Side-chain changes in a minibinder against ribosome-binding factor A

The target is ribosome-binding factor A from Thalassobaculum: MADQTEVRNIIKAELSRRLDTVKIVAVNLTPQIDHDGSRALFINVVYDGKQEQLDVGQTTSMVRHIRPLLEEAGETAFPVFTYIAKSDLGNRSPEAA

The starting binder has 64 residues: MPEVYTLAPRPKGRRFYARMDEDNEVRLVVYDENGNEIDSATFVRASRDPGALLLRLLASALRR

A model of the two together, with the target as the first chain:
Amino acid sequence: MADQTEVRNIIKAELSRRLDTVKIVAVNLTPQIDHDGSRALFINVVYDGKQEQLDVGQTTSMVRHIRPLLEEAGETAFPVFTYIAKSDLGNRSPEAA
Amino acid sequence: MPEVYTLAPRPKGRRFYARMDEDNEVRLVVYDENGNEIDSATFVRASRDPGALLLRLLASALRR
Repeated sequence: MADQTEVRNIIKAELSRRLDTVKIVAVNLTPQIDHDGSRALFINVVYDGKQEQLDVGQTTSMVRHIRPLLEEAGETAFPVFTYIAKSDLGNRSPEAA
Repeated sequence: MPEVYTLAPRPKGRRFYARMDEDNEVRLVVYDENGNEIDSATFVRASRDPGALLLRLLASALRR
């Protein structure tokens, strides 16, 4: 079983490197099994910054950048990214997003 | 009723769809020429102008 802490650290580091106009505050992983048995990894990304500051060239290609790193670490689930501005959390903590 | 704005680009080899629903979520899904999903991104609570975000996403995806 892939180490979820290691996978989170890999994802957070790569997101931080590529999305350098905002600060990545939290990366929350939720493994899922689809009804056909295929595995997905839901990745909620909380960032500190305005949504307009996000580099959409990077977010729209992030799966292709991240997937090889995950596979090297033993995680073959398909990553599904959701980007959440910290200002949009209301009273929720970033780690609970 | 949710409002969905879906655009399918016509360039050979790669296709994408982008939409906005009533929860101010903006989603982009990119498929390869065989119909496999190769990228996706969701933006929760798109700010004051979710249509502008959608257009930025589509413009970026078309350049790639």

The site includes target strand residues D34 and F78 to A85, a mostly helical stretch from Q51 to R67, and D88. All structures and binding outcomes here are computed, and none has been confirmed by measurement. The starting binder, which has no reliable placement on the target, is the first running best.

The L28N/F43N mutant is built from the running best and is predicted to be the weaker binder. Both changes replace hydrophobic strand residues with a polar amide. Neither design docks reliably, so contacts offer no explanation.

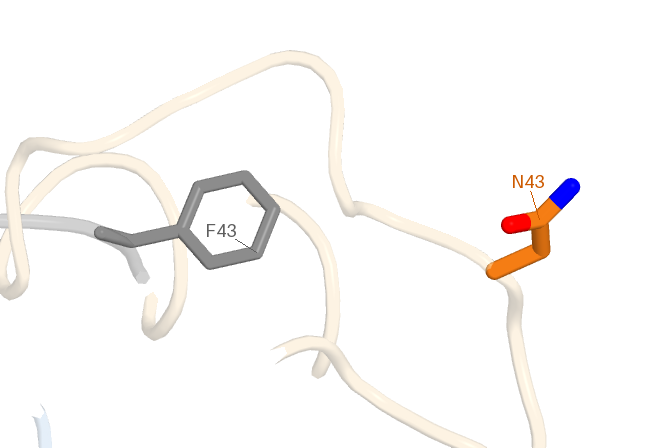
F43N, with the old binder laid onto the new pose, in a scheme of gray for the old side chain, orange for the new and blue for target residues, none of which is close enough to draw here. Each close-up shows one of several predicted models, with close polar atoms joined by dashes; some don't hold up in repeat predictions, and the text doesn't count them.

In the modelled complex, I38G/R56E binds less favorably than the running best. The changes remove a strand side chain and reverse a charge on the binder's helix. The placement remains uncertain, and so does the cause.

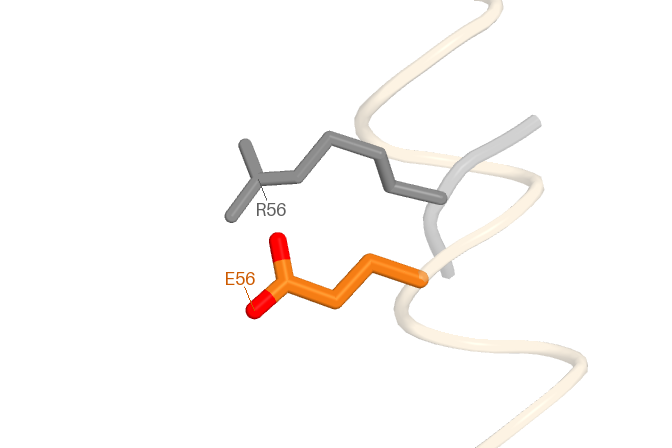
R56E, with the old binder laid onto the new pose and no target residue near enough to draw.

With E37K, predicted binding improves, and a defined pose appears. The new loop lysine forms a salt bridge with target D34 and lies against target F78. Glutamate would probably be repelled by that aspartate, whereas lysine offers an opposite charge and a long chain for the ring. E37K is carried forward.

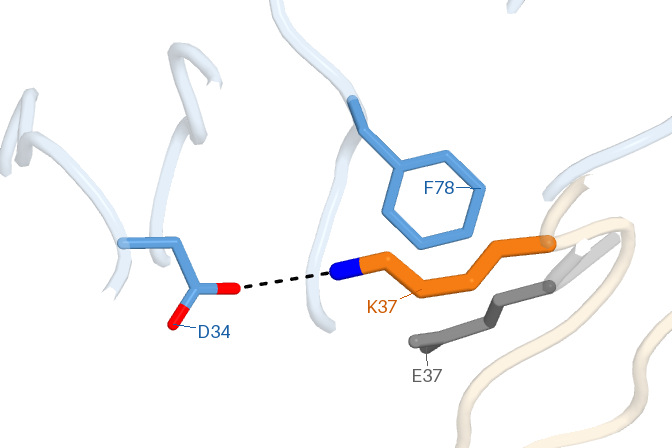
E37K with target D34 and F78.

Computed binding under R64Q is improved. The binder's terminal arginine has no stable contact, but glutamine hydrogen-bonds to target T60 and the backbone of target G57. A neutral amide plausibly suits this polar helix surface better. Binder D39, S47 and S60 also gain hydrogen bonds, and the change is kept.

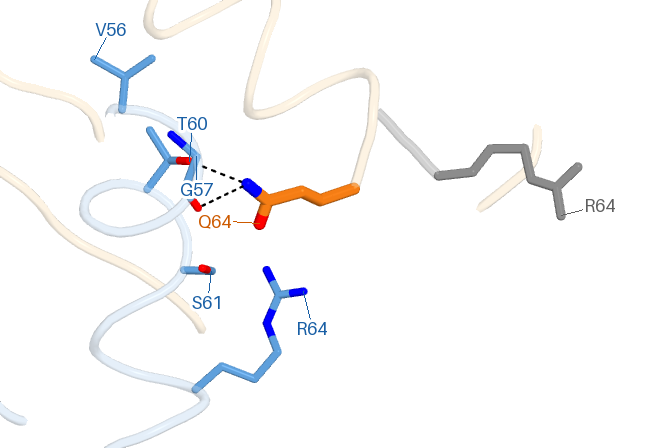
Binder change R64Q with target V56, G57, T60, S61 and R64.

The predicted affinity of R27K/D39S rises above the running best, and both changes are retained. Position 27 makes no lasting contact either way. Serine at 39 trades the aspartate's contacts, including a salt bridge with target R64, for a hydrogen bond to the backbone of target T60. Binder S40 gains backbone pairing with target F81, and binder R14 no longer sits near the like charge of target R64. These shifts may outweigh the lost bridge, though neither change is tested alone.

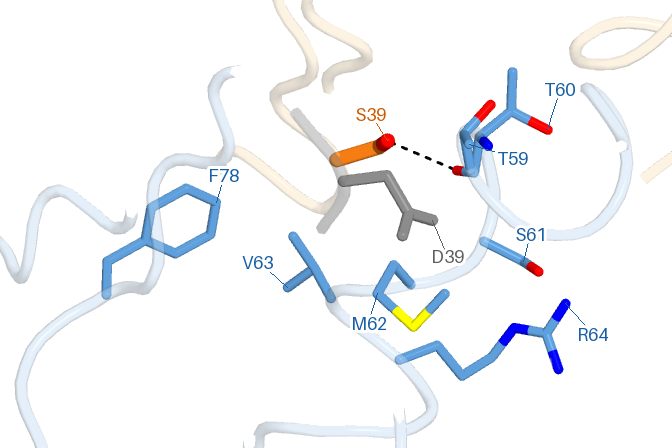
D39S with target T59 to R64 and F78.

Per the model, S40F sharply lowers affinity. Phenylalanine touches target F78 and V80, as serine does, but the backbone hydrogen bonding to target F81 disappears, as does the bond from binder Q64 to target T60. The ring may unsettle the pairing of the two strands. S40 stays.

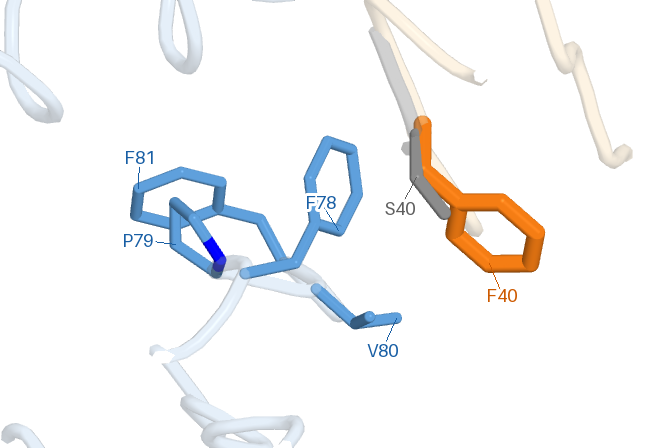
S40F with target F78, P79, V80 and F81.

The F43L/R45Q mutant is predicted to be much the weaker binder and is dropped. Binder F43 rests against target L54, T59 and Y83, while leucine loses T59 and picks up Q51. Glutamine at 45 meets target Q51, whereas arginine grazes target D88. Binder Q64 again loses its hydrogen bond to target T60. Either the missing ring or the missing charge could be responsible.

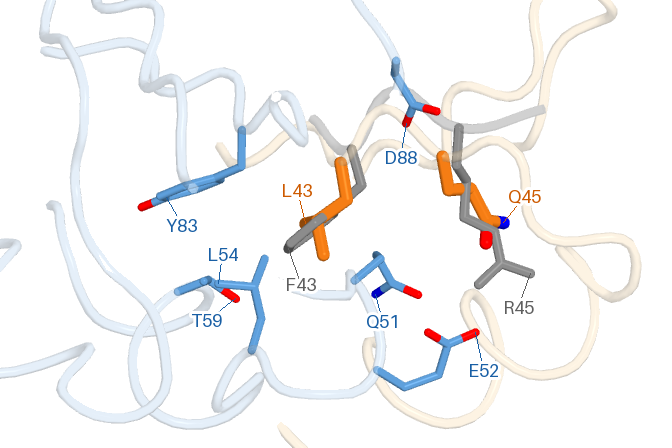
F43L and R45Q with target Q51, L54, T59, Y83 and D88.

In the modelled complex, S47K/R56E binds far more favorably than the running best. Serine at 47 has no persistent contact, but lysine forms a salt bridge with target D88, lies along target Q51 and makes a backbone hydrogen bond to it. Binder F43 and R45 also engage Q51, although binder S40 loses its backbone pairing. Position 56 touches target V56 before and after. The new contacts point to the lysine, but its effect is not isolated, and both changes go forward.

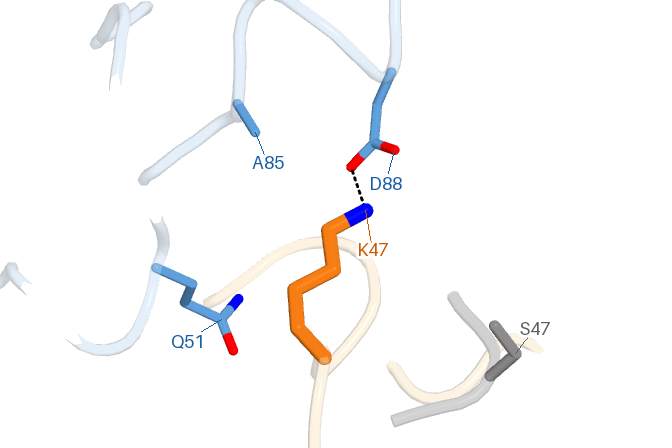
S47K, with the old binder laid onto the new pose, beside target Q51, A85 and D88.

With T42I, predicted binding suffers greatly. Binder T42 pairs backbone to backbone with target F81 and Y83 and rests on target T82, whereas isoleucine only brushes F81 and Y83. Both side chains are beta-branched, so the extra bulk or lost hydroxyl probably matters. Threonine remains.

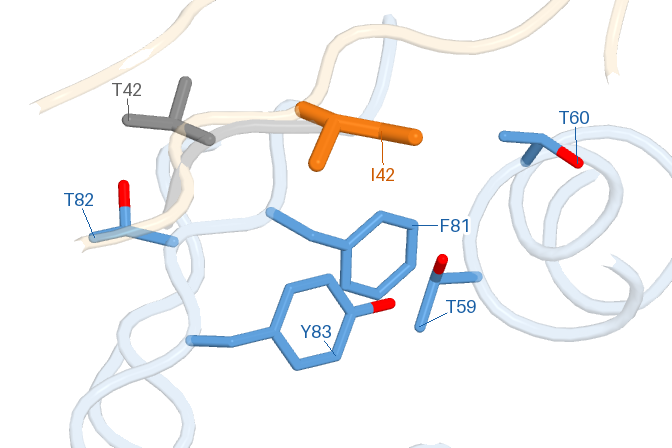
T42I with target T59, T60, F81, T82 and Y83.

Computed binding under V44R/L57M is improved, and the pair joins the running best. Arginine keeps valine's backbone pairing with target Y83 and its contact with target I84, and also reaches target T82. Methionine touches target V56 and T60, as leucine does. Binder S40 regains its pairing with target F81. Fuller coverage of the target strand may account for the gain, though either change could contribute.

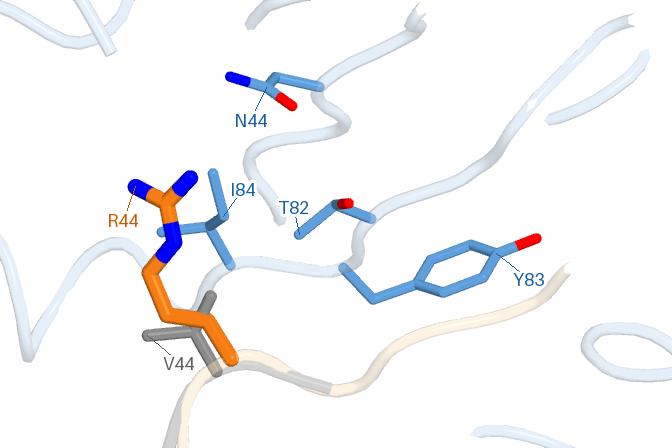
V44R with target N44, T82, Y83 and I84.

The predicted affinity of P11Y/T42I sinks far below the running best. Position 11 has no stable target contact with either residue. Isoleucine keeps threonine's contacts this time, but binder S40 loses target V80 and F81, and binder K37 loses its bridge to target D34. Both mutants carrying T42I thus disturb strand pairing, at different points. Neither change is kept.

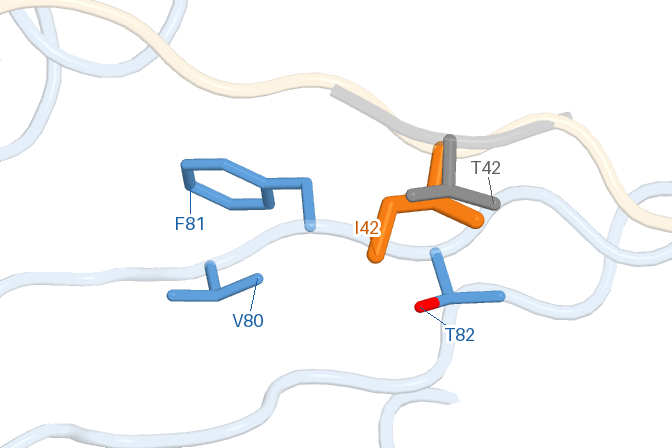
T42I with target V80, F81 and T82.

Per the model, A41V/R48E lowers affinity, so the running best stands. Valine packs against target T59, T60 and Y83, which alanine hardly reaches. Glutamate, however, replaces a lightly contacting arginine and puts a negative charge near target E52, while binder R45 and K47 lose their hold on target Q51. Repulsion may displace this loop.

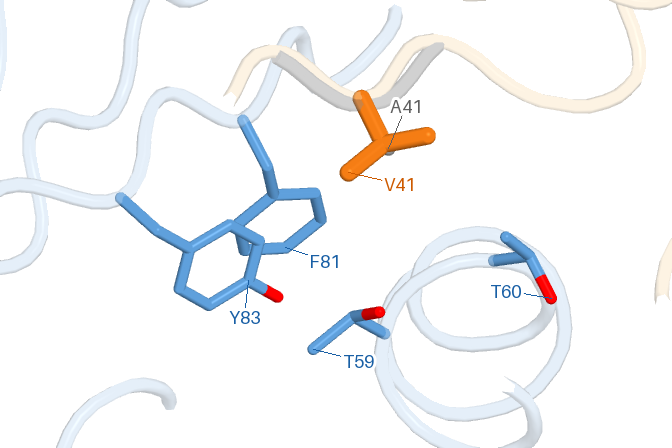
A41V with target T59, T60, F81 and Y83.

The S40H/S60A mutant is predicted to be about as strong a binder as the running best and is not adopted. Histidine keeps target V80 and the pairing with target F81, and adds contact with target F78. Alanine still touches target V56 but cannot hydrogen-bond to target T60. A gain and a loss may cancel. Position 40 can evidently hold a ring, so size alone seems not to explain S40F.

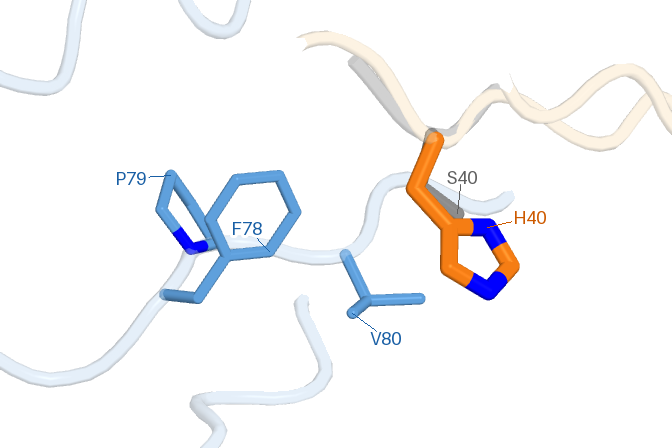
S40H with target F78, P79 and V80.

In the modelled complex, R48S/A61V binds less favorably and is set aside. Valine fits more closely than alanine against target T60. Serine only skims target E52, where arginine also skims Q51 and V56, and binder R45 and K47 each lose a contact with target Q51. This loop loosens in both mutants lacking R48, suggesting that the arginine supports it.

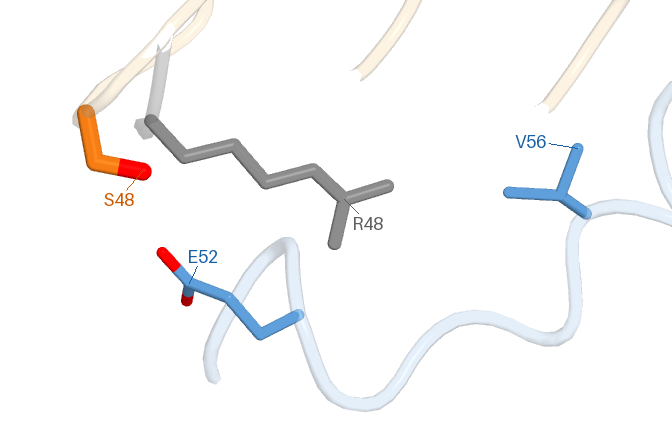
R48S with target E52 and V56.

With R45I/Q64A, predicted binding suffers heavily, and both changes are discarded. Isoleucine keeps the backbone hydrogen bond to target Q51 but sets a hydrocarbon against target D88 in place of a salt bridge. Alanine loses glutamine's contact with target S61. The lost charge pair is a plausible cause, although the two effects cannot be separated.

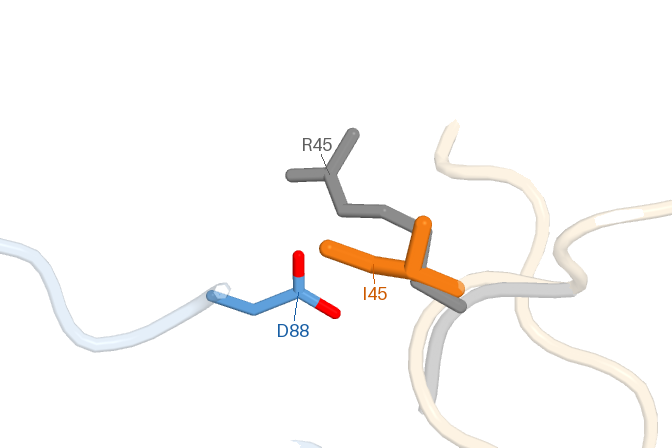
R45I with target D88.

Computed binding under F43H/S60R is impaired, leaving the running best unchanged. Histidine hydrogen-bonds to target T59 and still touches Y83, but loses target Q51 and L54. Arginine at 60 rests on target V56 and G57 without serine's hydrogen bond to target T60. Binder R45, K47 and M57 also lose contacts. A polar ring may suit this largely hydrophobic patch poorly, though S60R could share the cost.

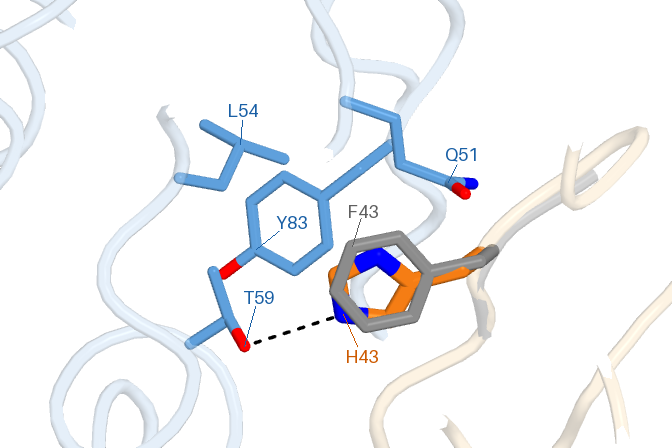
F43H with target Q51, L54, T59 and Y83.

The best design overall is the V44R/L57M mutant, which also carries R27K, E37K, D39S, S47K, R56E and R64Q. It has a confidently modelled interface and is predicted to bind far better than the start.

Its sequence is: MPEVYTLAPRPKGRRFYARMDEDNEVKLVVYDENGNKISSATFRRAKRDPGALLLEMLASALRQ

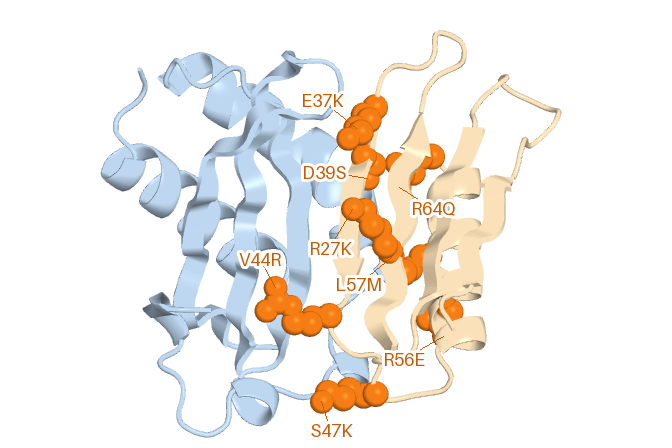
The final complex, with the target pale blue, the binder pale orange and side chains that differ from the start as orange spheres.

The predictions favor a binder whose S40, T42 and R44 pair backbone to backbone with target F81 and Y83, with threonine at 42 and a large hydrophobic ring at 43 against target L54, T59 and Y83. They favor positive side chains at both ends of this strand: K37 for target D34, and R45 and K47 for target D88, with R48 nearby. Along the target helix, they favor small polar S39 and S60 at T60, hydrophobic M57 over V56 and T60, and neutral Q64 at S61. The clearest things to avoid are phenylalanine at 40, isoleucine at 42 and glutamate at 37. Replacing F43, R45 or R48 also looks unfavorable, though that evidence comes only from paired changes.